Designing a minibinder against peptidyl-tRNA hydrolase

This site on peptidyl-tRNA hydrolase mixes aromatic and aliphatic side chains with charges, amides and exposed strand backbone. A binder has to cover the greasy parts without stranding polar groups that would otherwise bond to water. All structures and binding outcomes here came from computation, and none was measured.

Target sequence: MCTEARRYVYILVRKDLELKDIIVQTAHASYESAKEFKNNADRTSIIVLEVKDLYKLNDAKSYLNSNGINWTVYTEKSLGFGETAISTEALNNEQRKIMRKFQLLKV

Starting binder sequence: SYMDDIDALFDELEALAESDGDDSEEKFQAALQRLAEIVQKMKAQMDKEKGKHLMNFAKSMMSALKQKMKQKNKKRLKNLLKNFRITMRTFD

This is the structural model for those sequences.
């Protein structure tokens, strides 16, 4: 019988926002990943990482592309923030190794 | 602004990515080359640091698009093209 391994969705959120906004943007990015990649909530953990600003967010996109990881971006149009976070498809343990370069969100 | 020209190319790329035509990969590669030319023109008109970020991003996206077009992975292509277009607006 096939045993389903746990998977991990990574959120990279801009740190140059207020804490209250970081929380909301992280939630949006998680939702976008689930919608885009049809994540199984029962078997999916969420890991939140930080990036300094929009340029570092765009660098993270490039890094994910180079490593063959699907991602999606959340854009906050109503608050004038623009792009605030990206999120990955659900990753297996091997793919998780490439995410170690990023810093866990510290608030 | 180059975004009108870029949006037209992305519309073309998206249509080609969904196409099953015999020459759709060749047309896709040609449209990517036209996009690369526009990106070079954008780089020439921005400060050095911003241009470096633009080129790094665009190269990574074009490499991924070429690979997935060879694999005929329509779902991955659609995701890449959507994200490429959205991100290009941050450089405008």
């Amino acid at each position: 019988m096939c045993t389903e391994a746990r998977r991990y969705v990574y959120i990279l959120v801009r740190k140059d926002l207020e804490l209250k906004d970081i929380i909301v943007q992280t939630a949006h990015a998680s939702y976008e990943s689930a919608k885009e990649f049809k994540n199984n909530a029962d078997r999916t953990s969420i890991i939140v990482l930080e990036v300094k600003d929009l340029y570092k967010l765009n660098d993270a996109k490039s890094y994910l592309n180079s490593n063959g990881i699907n991602w999606t971006v959340y854009t906050e149009k109503s608050l004038g923030f623009g792009e605030t976070a990206i999120s990955t498809e659900a990753l297996n343990n091997e793919q998780r190794k490439i995410m170690r370069k990023f810093q866990l969100l510290k608030v | 602004s180059y975004m009108d020209d870029i949006d037209a190319l992305f519309d073309e790329l998206e249509a080609l990515a969904e196409s099953d035509g015999d020459d759709s990969e060749e047309k896709f590669q040609a449209a990517l080359q036209r996009l690369a030319e526009i990106v070079q023109k954008m780089k020439a008109q921005m400060d050095k640091e911003k241009g470096k970020h633009l080129m790094n991003f665009a190269k990574s996206m074009m490499s991924a698009l070429k690979q997935k077009m060879k694999q005929k992975n329509k779902k991955r292509l659609k995701n890449l093209l959507k994200n490429f277009r959205i991100t290009m607006r941050t450089f405008d």

The 92-residue binder met the target through helices 3 and 4. Each step altered the baseline, the best design up to that point. All changes were in the binder.

Step 1. Lys50Glu left predicted binding about the same and was not kept. Both side chains, on helix 3, only grazed the target's Tyr55, which probably explains why reversing the charge mattered little. Elsewhere, contacts were both gained and lost.

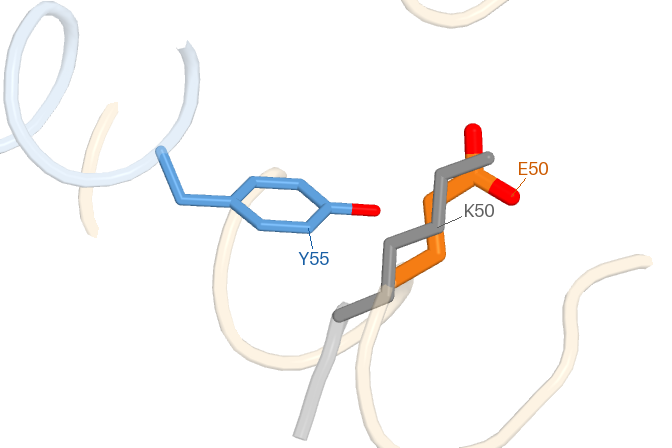
Lys50Glu beside the target's Tyr55, with the old side chain gray, the new one orange and target residues blue. Each close-up shows one of several predicted models, with close polar atoms joined by dashes; the text follows the consensus of the predictions, so the two can differ.

Step 2. Asn79Val made predicted binding stronger and joined the baseline. On helix 4, asparagine had hydrogen-bonded to the target's Glu36 and Trp71 backbone, whereas valine simply packed against Glu36. Those bonds may have barely repaid the cost of stripping water from the amide.

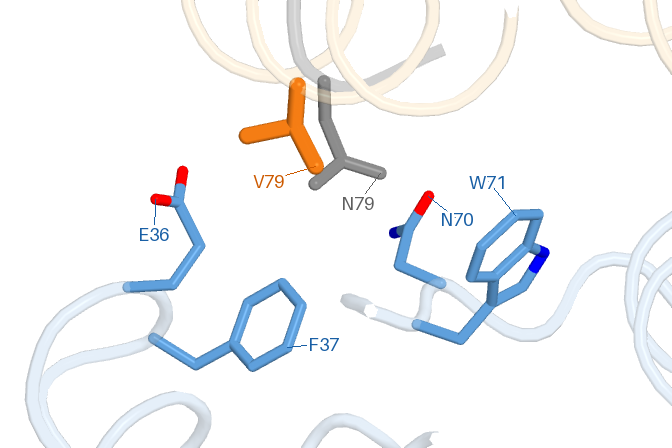
Asn79Val with the target's Glu36, Phe37, Asn70 and Trp71.

Step 3. Thr87Gln gave far lower predicted affinity and was dropped. Threonine, on helix 4, had both packed against and hydrogen-bonded to the target's Lys61. The variant could not be placed reliably, so it is only an inference that glutamine was too long for this spot.

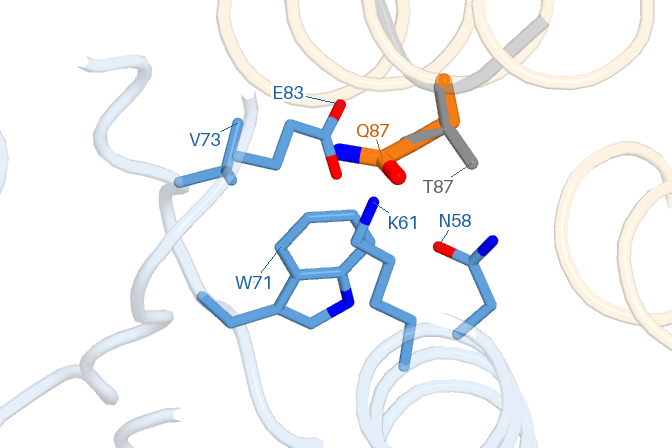
Thr87Gln laid onto the earlier design's pose, near the target's Asn58, Lys61 and Trp71.

Step 4. With His53Lys + Ile86Val + Thr87Ser, predicted binding was much weaker, and the baseline stood. His53 had engaged the target's Tyr55 and Asp59, Ile86 its Val73 and Glu83, and Thr87 its Lys61. Trimming two helix 4 side chains may have cost packing, but no dependable pose emerged and no single change can be blamed.

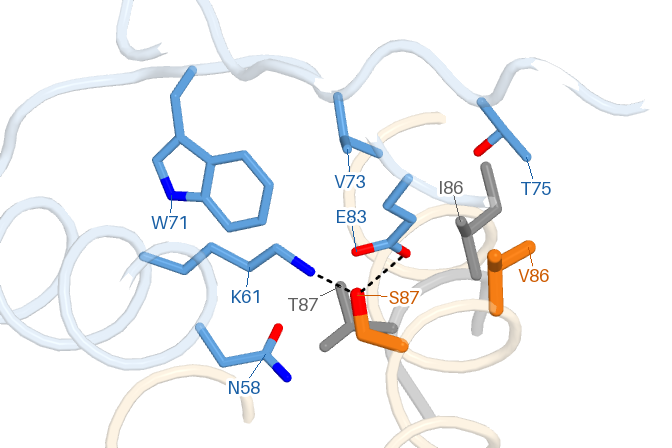
Ile86Val and Thr87Ser near the target's Lys61, Val73 and Glu83.

Step 5. Ser60Asp lowered predicted affinity sharply and was discarded. Serine, on helix 3, had nestled against the target's Ser62 and Asn65, hydrogen-bonding to the latter. The variant's placement was uncertain, but a larger, charged group plausibly fitted poorly between these neutral neighbours.

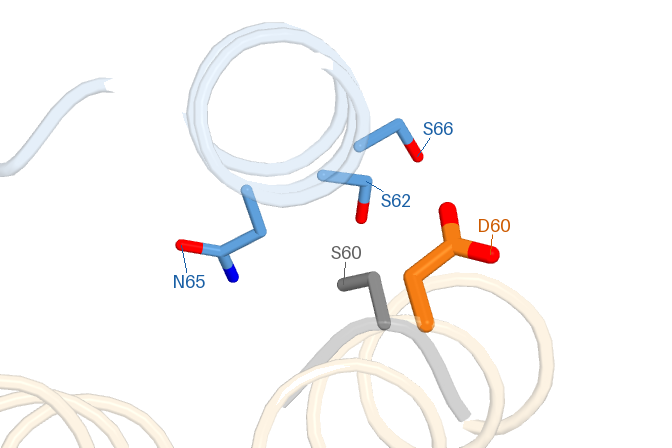
Ser60Asp with the target's Ser62, Asn65 and Ser66.

Step 6. Asn83Leu was predicted to bind far more weakly, and asparagine stayed. From helix 4 it had packed on the target's Trp71 and hydrogen-bonded to that residue's backbone. Leucine is similar in size but cannot make that bond, a likely cause, though the variant had no trustworthy pose.

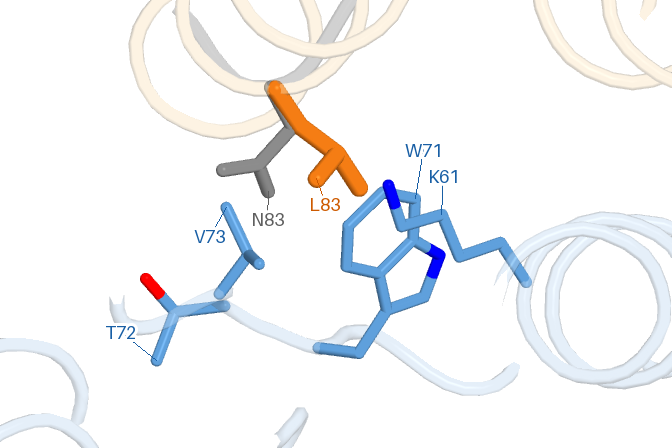
Asn83Leu laid onto the earlier design's pose, beside the target's Trp71, Thr72 and Val73.

Step 7. After Met61Phe, predicted affinity was essentially unchanged, and the baseline remained. Methionine, on helix 3, had brushed the target's Asn65 and Trp71, while phenylalanine brushed only Asn65. Neither hydrophobic side chain appeared to find much to grip.

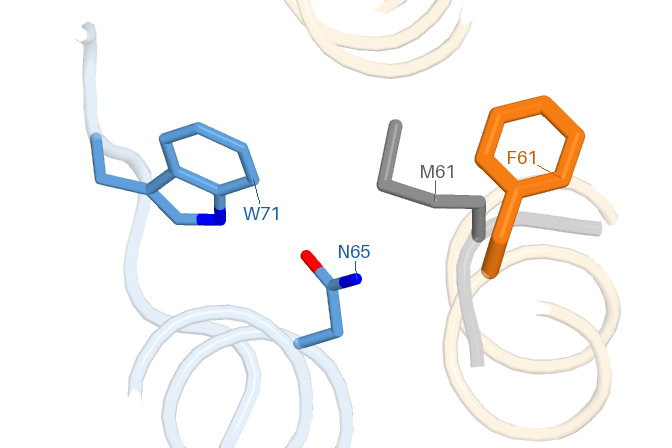
Met61Phe near the target's Asn65 and Trp71.

Step 8. Ser60Leu made predicted binding much weaker and was set aside. The variant lacked a convincing pose, and leucine could not supply serine's hydrogen bond to the target's Asn65. Since charged and nonpolar replacements had both fared badly, this position seemed to need a small hydroxyl side chain.

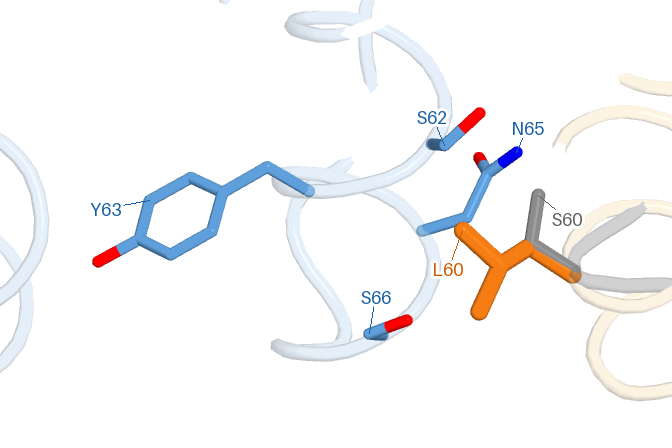
Ser60Leu laid onto the earlier design's pose, near the target's Ser62, Asn65 and Ser66.

Step 9. Met61Ser gave far higher predicted affinity and became the baseline. Serine hydrogen-bonded to the target's Asn65, which methionine and phenylalanine had only skimmed, suggesting that this amide preferred a small polar partner. The binder's Lys68 and Asn83 also gained hydrogen bonds to the target's Asn70 and Thr72, respectively, and Val79 packed on its Phe37.

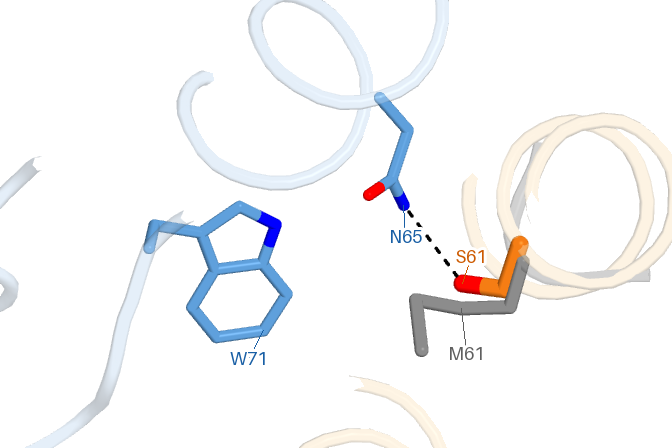
Met61Ser with the target's Asn65 and Trp71.

Step 10. Phe57Met weakened predicted binding greatly and was not retained. Phenylalanine, on helix 3, had lain against the target's Lys61 and Trp71, with its backbone hydrogen-bonded to Ser62. A flexible chain may be a poor substitute for that flat ring, although the variant's position remained unresolved.

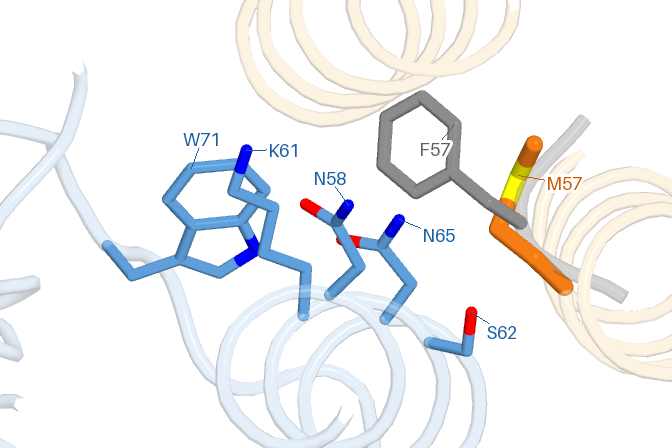
Phe57Met near the target's Lys61, Ser62 and Trp71.

Step 11. With Ala64Thr, predicted affinity was much lower, so alanine stayed. On helix 3 it had scarcely reached the target's Asn65, whose backbone threonine now hydrogen-bonded to. However, the binder lost Ser60's bond to Asn65, Lys68's bond to the target's Asn70 and Val79's packing on its Phe37. The extra bulk may have nudged the binder out of place.

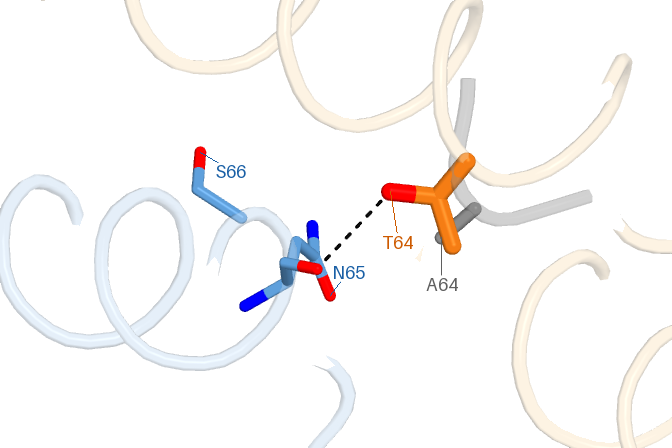
Ala64Thr beside the target's Asn65 and Ser66.

Step 12. Gln33Ala + Asn56Lys + Lys68Arg strengthened predicted binding, and all three entered the baseline. On helix 3, Lys56 formed a salt bridge with the target's Asp59 and packed on its Ser62, both of which asparagine had only grazed. Arg68 kept the hydrogen bond to the target's Asn70, and the binder's Arg76 gained one to the target's Gly68 backbone. Position 33, on helix 2, had no lasting target contact before or after. The salt bridge was a plausible contributor, but no change was tested alone.

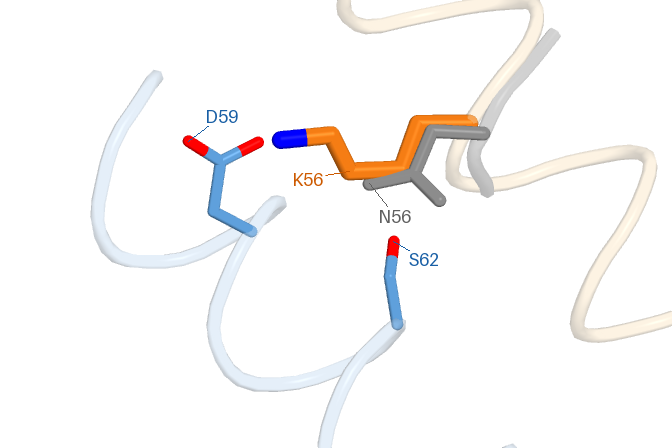
Asn56Lys with the target's Asp59 and Ser62.

Step 13. Lys50Asn made no real difference to predicted affinity and was not adopted. Lysine by now packed on the target's Tyr55, and asparagine did likewise. As in step 1, charge here seemed unimportant.

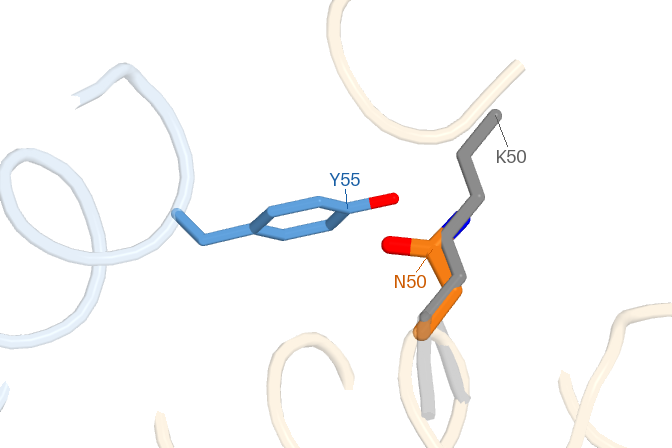
Lys50Asn beside the target's Tyr55.

Step 14. For Lys56Glu + Ser60Tyr + Phe91Ile, predicted binding was far weaker, and none was kept. Glu56 put a negative charge near the target's Asp59, replacing the salt bridge. Tyr60 packed on the target's Ser62 and Ser66 but lacked serine's bond to Asn65. On helix 4, Ile91 lost phenylalanine's packing on the target's Asn58, and neighbouring Thr90 let go of Asn58 and Leu54. Any of these could have outweighed the new contacts elsewhere.

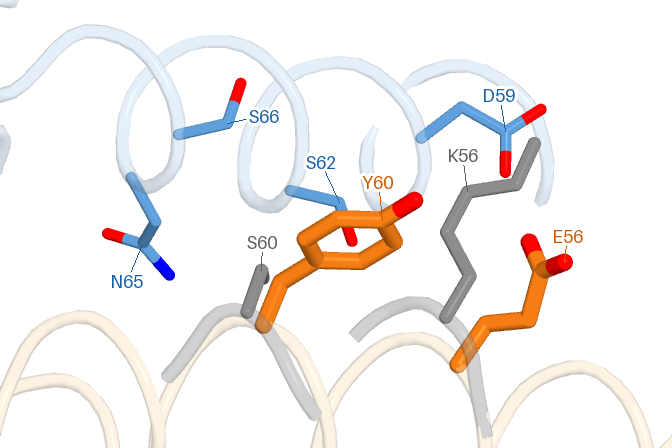
Lys56Glu and Ser60Tyr near the target's Asp59, Ser62, Asn65 and Ser66.

Step 15. Lys82Glu lowered predicted affinity, and lysine was retained. Its salt bridge from helix 4 to the target's Glu36 gave way to two nearby negative charges, which presumably repelled each other.

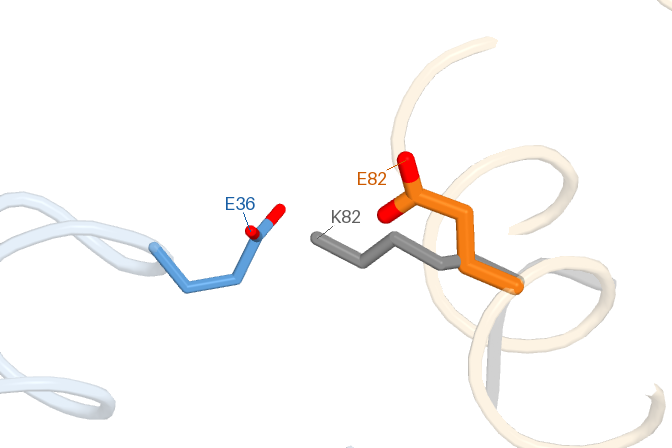
Lys82Glu facing the target's Glu36.

Step 16. Under Phe57Ile, predicted binding was weaker, leaving the baseline unchanged. Isoleucine packed on the target's Lys61 and Ser62 and kept the backbone hydrogen bond, but no longer reached Trp71. The binder's Thr90 also traded its bond to the target's Asn58 for one to Glu83. Together with step 10, this suggested that the aromatic ring mattered.

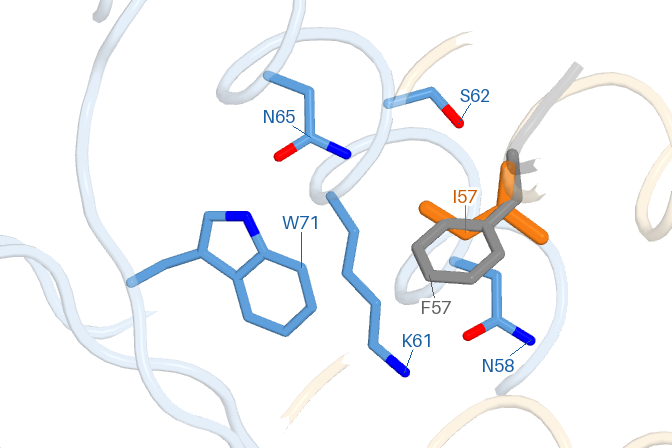
Phe57Ile near the target's Lys61, Ser62 and Trp71.

The best design was the baseline from step 12, carrying Gln33Ala + Asn56Lys + Met61Ser + Lys68Arg + Asn79Val. Its predicted binding was far stronger than the starting design's, and its interface was modelled with confidence.

Final binder sequence: SYMDDIDALFDELEALAESDGDDSEEKFQAALARLAEIVQKMKAQMDKEKGKHLMKFAKSSMSALKQRMKQKNKKRLKVLLKNFRITMRTFD

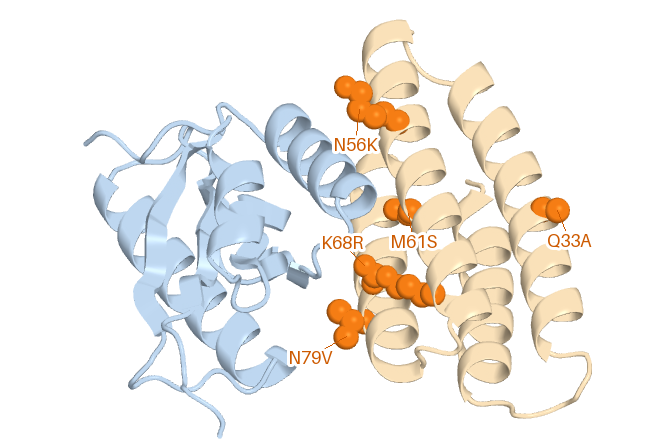
The final complex, with the target pale blue, the binder pale orange and side chains that differ from the start as orange spheres.

On binder helix 3, the predictions favored an aromatic ring at 57 against the target's Lys61 and Trp71, and small residues around the target's Asn65: serine at 60 and 61, and alanine at 64. Position 50 tolerated both replacements tried. On helix 4, they favored compact, nonpolar valine at 79, an amide at 83 to bond with the target's strand backbone, and threonine at 87 against its Lys61.

Lysine at binder position 82 suited the target's Glu36, and lysine at 56 appeared to suit its Asp59, though that evidence came only from combined changes. The predictions argued against placing acids opposite those carboxylates, adding bulk near the target's Asn65, or giving up the ring and the backbone hydrogen bond at its Trp71.